# A nanobody against a putative restriction endonuclease domain of Anoxybacillus thermarum

The surface covered by the nanobody had two parts: a helical stretch in which charged side chains surrounded a leucine and a tyrosine, and neighbouring strands that presented both polar and hydrophobic groups. It belonged to a putative restriction endonuclease domain-containing protein from Anoxybacillus thermarum. All structures were computer models, and all effects on binding were predicted from them rather than measured.

Target sequence: MAPPPTPKHQQVVMLLSAEFVAHLRGKTCRVFVSPIDVCFSNDEWVQLDIVIVCDSNKISDDRIIGPPDIIVEVLSPSTAKKDRLIKYRRYEQAGVHEYWIVDPVHEYVEVHVLTDGVYQLLWYVF

Starting nanobody (VHH) sequence: DVQLQESGGGLVQAGGSLRLSCAASGSVDDFIMMGWWRQAPGKEREFVARIMIDGETTLADSVKGRFTISIDSAENTLALQMNRLKPEDTAVYYCFAYDDGEYWGQGTQVTVSS

Structure prediction before any mutation:
């Protein structure tokens, strides 16, 4: 069982989600926050901090089916390098267009944008 | 903090070979990935090759079959073996490492003459 998110982690998720919701107002894309199940394959379920889905056919009554258009993950102190490698590869192979990694401790936002099957890193500092 | 130093660039005739090396101040076995990007004059920097911490490699289509990326743990270096070089391969080649941040070398010039 994964430990519950810290208040700081929750606050970052909430603030980022509010910005996405405001930006996407009146558009077809929908913003979802954890807890929500995202199914990449028949037997592969993950819970993600923030997902953006622009294809309404992927939104079922109880879960997101297929890769989201954008995944945003907010790092916690317990995030292991091995877990980051697995997720990076999974999202790249699944065709997730953007993968955002937010590090509130070191004040970084990494935006990985899928180009010709590989992510290209765009680097930001808050 | 992490410092990357490229070597092995130079002038070579088309069809020839070069081997680039990248020395790191930290252990090459500890990065999530390392790789090579290149930039020709007047163009955007483009992906060449990467190797992940678990050994999986990816090469750009333009270099598949000609370039090989590897890590030498004993020498603590990342290498790029470049064979059958073409004038189009002329560029500054940058060593790249990714972990808790993005790290770049200063670049090494590769010039392929016809």

Residues were numbered sequentially along each chain, without an antibody numbering scheme. In the starting model, the binder's first two complementarity-determining regions, CDR1 and CDR2, lay against the target's helical residues from K81 to E92. CDR3 reached from target K81 and R84 to the strand residues E110, H112 and L121, while framework residues W37 and F47 rested on target Q120 and V118. Each new design was made from, and compared with, the best so far, here called the working design.

## Charge pairs and CDR1 along the helix

Given R50W/D99Q, the nanobody was expected to fall short of the starting design in binding the target. Binder R50 had formed a salt bridge with target E92, and binder D99 another with K81, along with a backbone hydrogen bond to R84. The variant could not be placed reliably, but neither neutral replacement could keep a charge pair, which offered a plausible explanation.

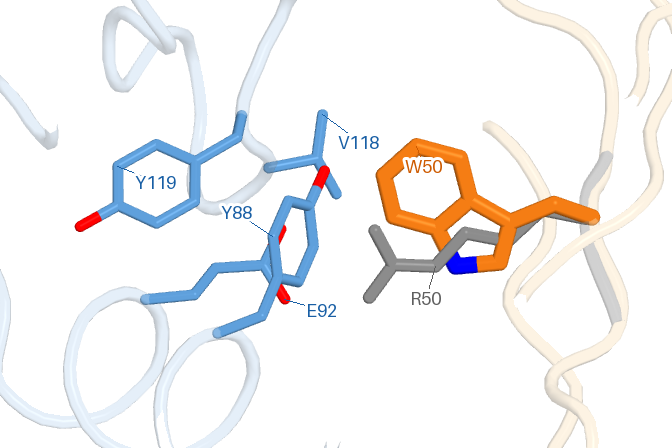
R50W laid onto the earlier design's pose near target Y88, E92, V118 and Y119, with the old side chain gray, the new one orange and target residues blue. Only one of the repeated predictions is pictured each time, with dashes for its possible hydrogen bonds; some don't hold up in repeat predictions, and the text doesn't count them.

The predicted effect of I32L was to leave target engagement comparable to that of the starting design, which was retained. Isoleucine had lain against target R84 and L85, whereas leucine met K81 and L85. Moving the branch point apparently traded one contact for another of similar worth.

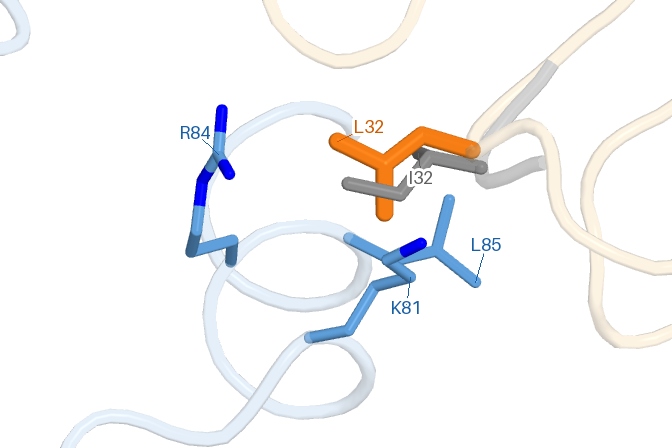
I32L with target K81, R84 and L85.

Once D54A was made, the binder was predicted to hold the target more loosely. The aspartate in CDR2 had rested on target L85 and formed a salt bridge with R89. No dependable arrangement emerged for the alanine variant, but this single change suggested that the carboxylate mattered.

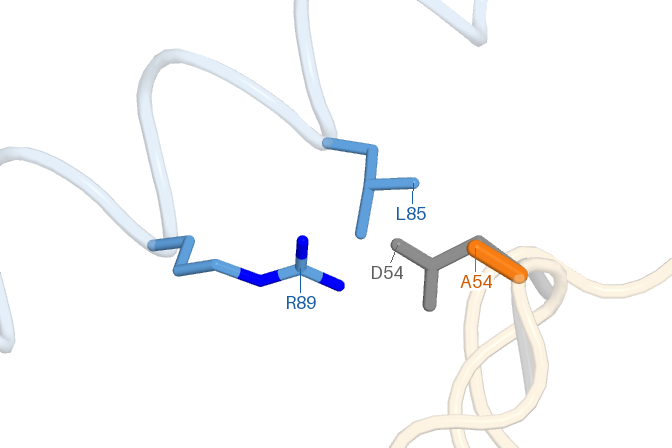
D54A superimposed on the earlier design's pose, with target L85 and R89.

The D30P/I32L variant bound better in the predictions and became the working design. In CDR1, P30 kept the backbone hydrogen bond that aspartate had made to target K81, and position 32 shifted from R84 and L85 to K81. Since I32L alone had been neutral, the gain pointed to the proline, by itself or together with leucine. The contacts did not explain it, although proline may have steadied the loop by restricting its backbone.

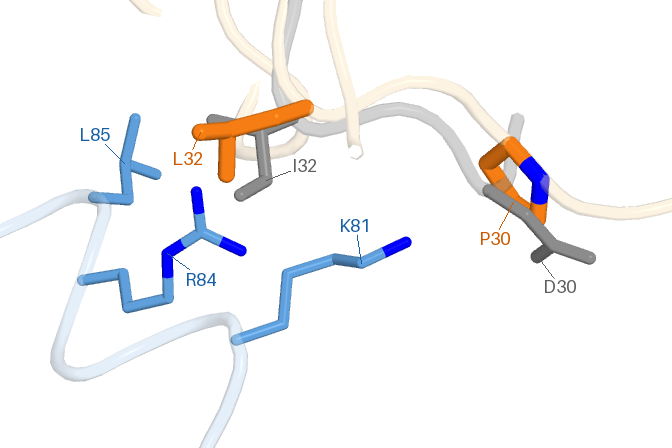
D30P and I32L with target K81, R84 and L85.

## CDR3 and the loops facing the helix

When E56N/D99Y was introduced, the computed verdict was impaired binding. Binder E56 in CDR2 had lain along target R89 and formed a salt bridge with it, while D99 in CDR3 had paired with target K81. The new contacts were uncertain. Removing two negative charges opposite basic residues was a likely cause, though their shares could not be separated.

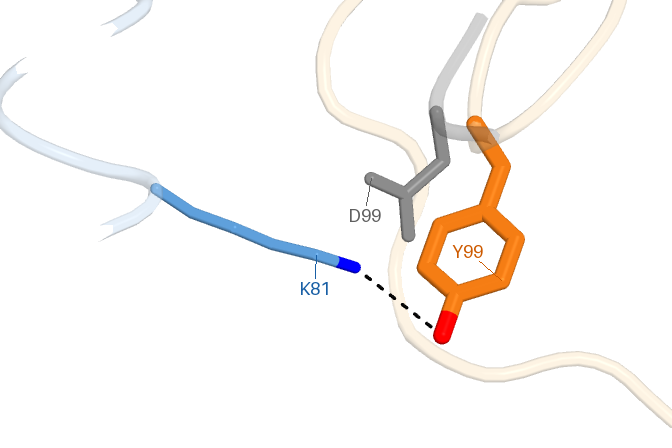
D99Y beside target K81.

Modelled with the target, L32I/Y98H seemed a far weaker binder than the working design. L32 had touched target K81, and Y98 in CDR3 had hydrogen-bonded to R84, E110 and H112 while lying against the latter two. The variant had no trustworthy placement. The shorter histidine may have failed to span that polar group, but the reversion at position 32 could also have contributed.

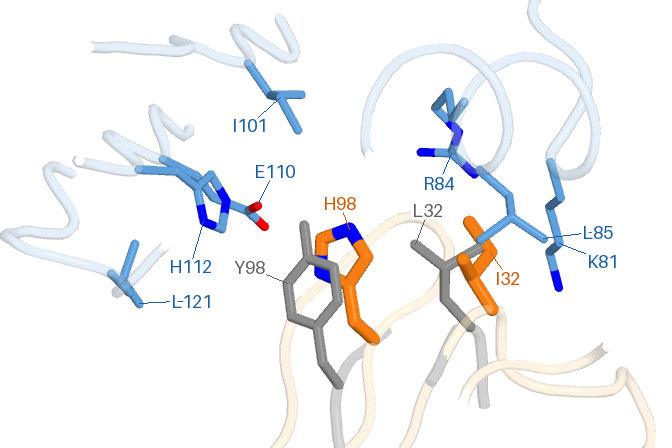
L32I and Y98H with target K81, R84, L85, I101, E110, H112 and L121.

With L32N, the design was expected to fall far short of the working design in binding. Leucine had packed against target K81, and the position of asparagine could not be established. Because the two are similar in size, the result suggested a need for nonpolar character here, which would suit the hydrocarbon stem of a lysine and agree with the earlier tolerance of isoleucine.

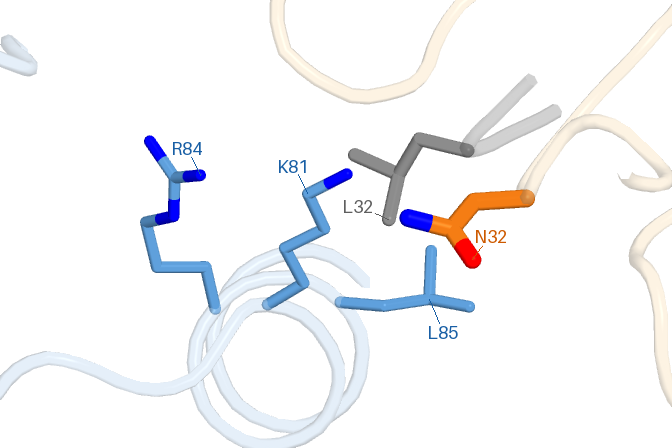
L32N with target K81, R84 and L85.

Y98R greatly reduced predicted target engagement. It removed the tyrosine that had linked target R84, E110 and H112, and left no reliable model of the complex. Arginine could in principle pair with E110, but it lacks an aromatic ring and would bring positive charge near R84. This change showed on its own that position 98 was sensitive, probably because tyrosine supplied both packing and hydrogen bonds.

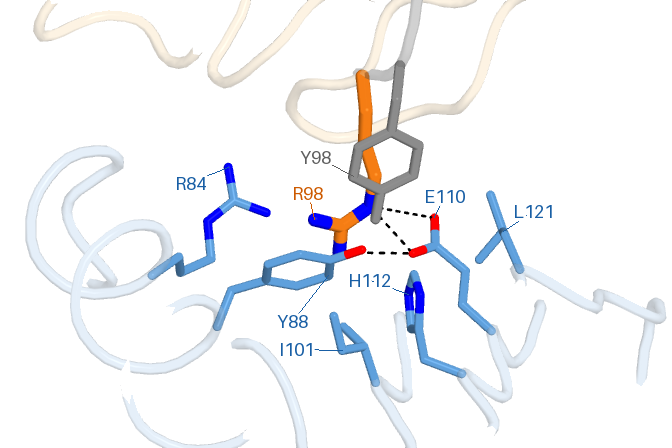
Y98R among target R84, Y88, I101, E110, H112 and L121.

After M33V/D54W, the modelled grip was looser than that of the working design. M33 in CDR1 had leaned on target Y88, and D54 had met L85 and paired with R89. Neither replacement could be located with confidence. Valine may have been too short to reach Y88, while tryptophan put a bulky, neutral ring where a charge pair had been.

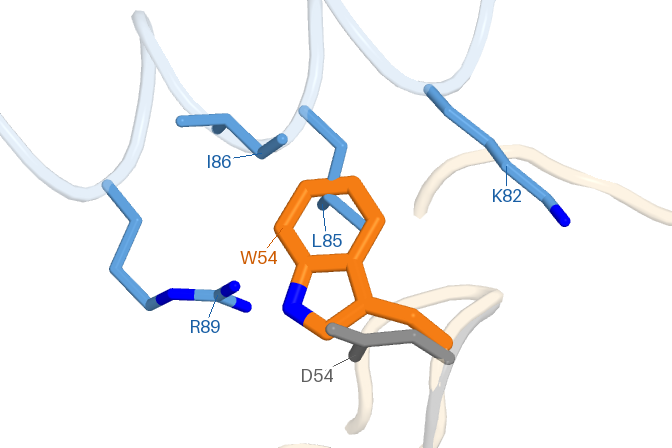
D54W laid onto the earlier design's pose, with target K82, L85, I86 and R89.

The I53Y variant was predicted to bind about as well as the working design and was not carried forward. Isoleucine in CDR2 had packed against target L85, which tyrosine only grazed. That contact therefore seemed to contribute little, perhaps because binder M52 and D54 also covered the same leucine.

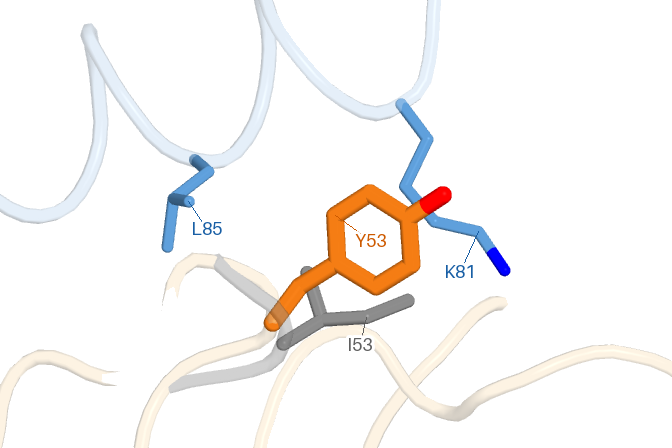
I53Y with target K81 and L85.

## The strand surface and the region around target R89

For D54P/D100F, the computed verdict was a large impairment of binding. D54 had contacted target L85 and R89, whereas D100 in CDR3 had only brushed R84, Y108 and E110. The variant's arrangement remained unresolved. Proline could not keep the salt bridge to R89 and may have distorted CDR2, and the phenylalanine's effect could not be judged separately.

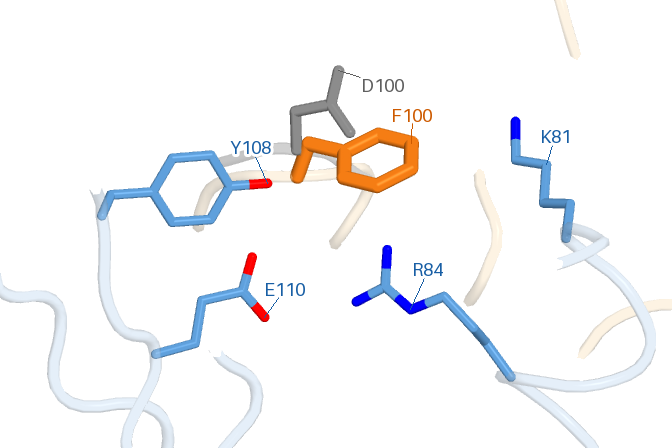
D100F with target K81, R84, Y108 and E110.

In the modelled complex, E102P seemed no different as a binder, so the working design kept its glutamate. This CDR3 residue had rested on target L121, and proline preserved that contact while also reaching Y124. The negative charge appeared dispensable, but the added contact brought no evident benefit.

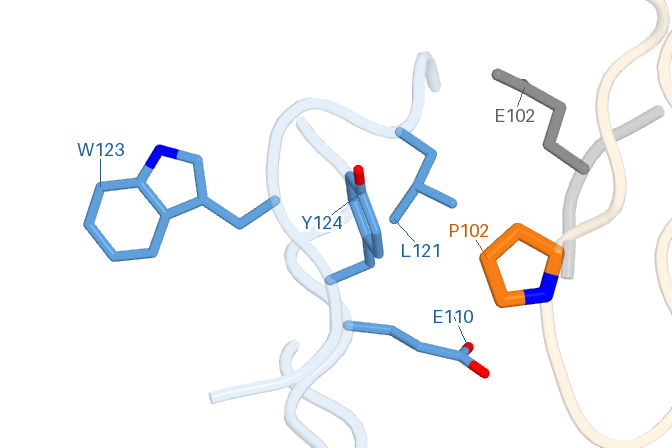
E102P with target E110, L121, W123 and Y124.

Given E56Q/G101Y, binding was expected to fall well below that of the working design. E56 had formed a salt bridge with target R89, while G101 in CDR3 had made no consistent contact with the target. Without a credible placement, two explanations remained open for the large loss. Glutamine kept the length of glutamate but not its charge, and tyrosine may have crowded a loop that relied on the backbone freedom of glycine.

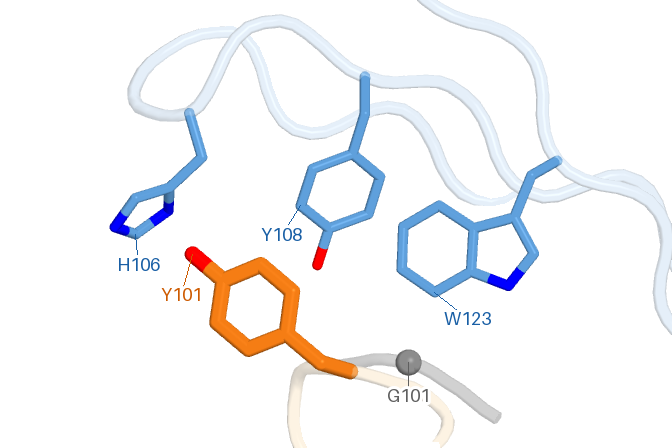
G101Y with target H106, Y108 and W123.

The computed effect of L32M/D54S was sharply reduced engagement. L32 had sat against target K81, and D54 against L85 and R89, but the contacts of their replacements could not be defined. Serine lacked the charge for the R89 salt bridge, and methionine, though nonpolar, is more flexible than leucine. Either change or both could have been responsible.

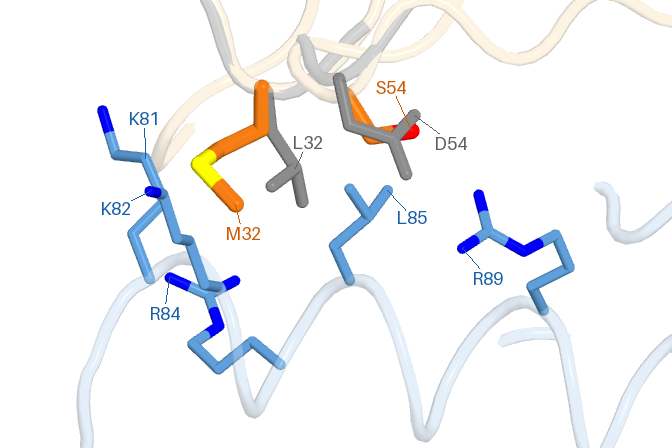
L32M and D54S superimposed on the earlier design's pose, with target K81, K82, R84, L85 and R89.

Once E56K/E102D was made, the binder was predicted to grip far more loosely. E56 had paired with target R89, and E102 had lain on L121. The model gave no firm position for either new residue. Lysine presumably turned attraction to R89 into repulsion, while the shorter aspartate may have offered L121 less surface.

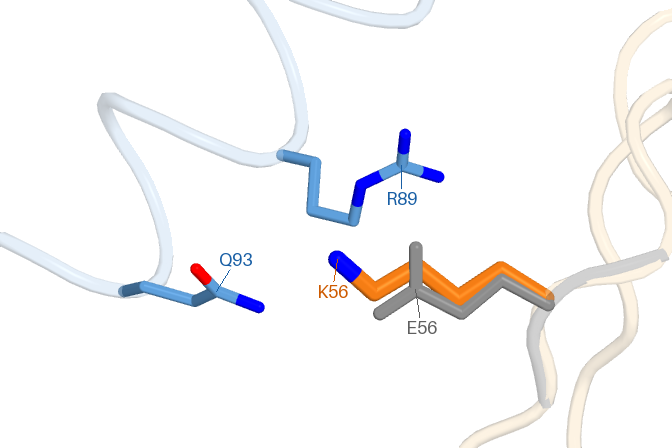
E56K laid onto the earlier design's pose, with target R89 and Q93.

The I53V/D54E variant bound worse in the predictions. Both original residues had touched target L85, and D54 had also formed its salt bridge with R89. The new geometry was uncertain. Glutamate kept the negative charge, so side-chain length may have mattered at position 54 as well, although a cost from the smaller valine could not be excluded.

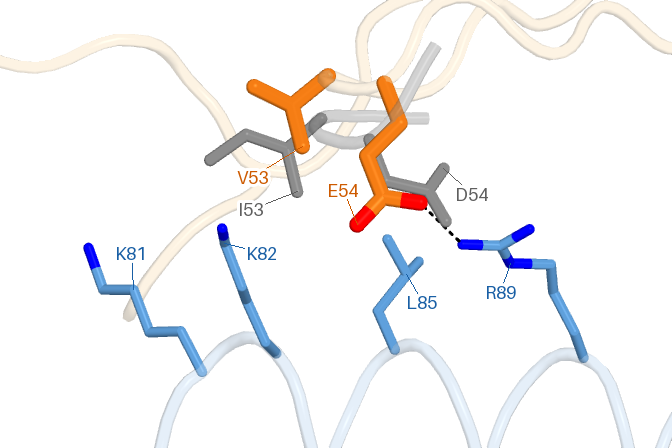
I53V and D54E with target K81, K82, L85 and R89.

When M52F/D100Y was introduced, the computed verdict was improved binding, and this became the working design. In CDR2, F52 kept methionine's contacts with target L85 and Y88 and extended to R89. In CDR3, Y100 packed against target Y108, which aspartate had only skimmed, and the unchanged binder D99 gained a salt bridge with R84. Broad aromatic faces plausibly suited both sites, and removing an acid near target E110 may have helped. Neither change was tested alone, so the credit belonged to the pair.

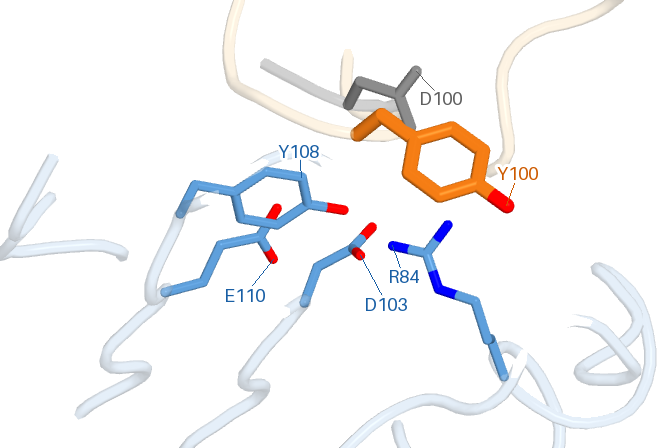
D100Y with target R84, D103, Y108 and E110.

Modelled on this new background, E102P seemed a stronger binder and was carried forward. Glutamate had contacted target L121 and made a backbone hydrogen bond to Y124. Proline kept only the L121 contact, and binder W37 lost its contact with target Q120, so the contacts did not account for the gain. Proline may have stabilised the shape of a CDR3 that now carried Y100, which would fit its neutral effect before M52F/D100Y.

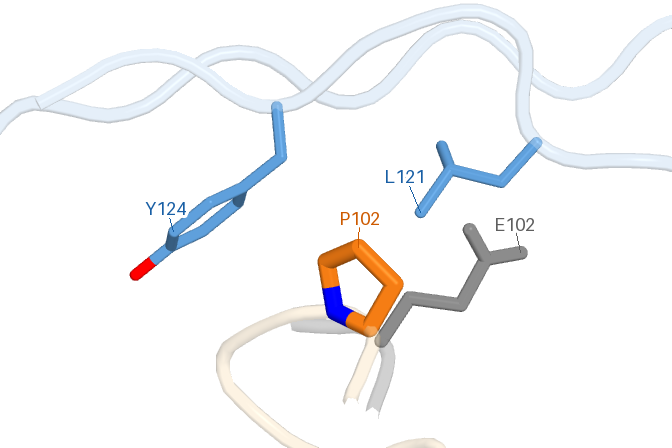
E102P with target L121 and Y124.

## The interface as a whole

The best design overall carried D30P/I32L/M52F/D100Y/E102P. It was predicted to bind far better than the starting nanobody, although confidence in its modelled interface was only moderate.

Its sequence was: DVQLQESGGGLVQAGGSLRLSCAASGSVDPFLMMGWWRQAPGKEREFVARIFIDGETTLADSVKGRFTISIDSAENTLALQMNRLKPEDTAVYYCFAYDYGPYWGQGTQVTVSS

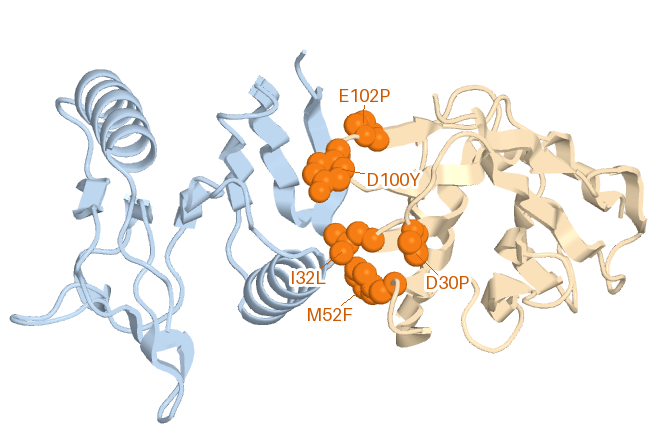
The whole final complex, with the target pale blue, the binder pale orange and the side chains that differ from the start as orange spheres.

Along the target's helix, the predictions favoured a binder with complementary charges: D54 and E56 opposite target R89, D99 opposite K81 and R84, and R50 opposite E92. Every design that replaced one of these fared worse, although only D54 was changed alone. Around these pairs they favoured nonpolar packing, with L32 against target K81 and L85, proline at nearby position 30, and F52 across target L85, Y88 and R89.

On the strands, they favoured tyrosine at binder position 98, for packing and hydrogen bonds with target E110 and H112. Binder Y100, adopted together with F52, lay on target Y108, and P102, helpful only after that pair, lay on L121. Framework F47 remained against target V118 but was never varied, while position 53 accepted tyrosine without benefit.

The predictions argued most directly against asparagine at position 32, arginine at position 98 and loss of the aspartate at position 54. Paired changes also cautioned against neutralising or reversing the other charges facing the helix. The designs they favoured kept those charges and Y98 intact, and added aromatic surface and proline around them.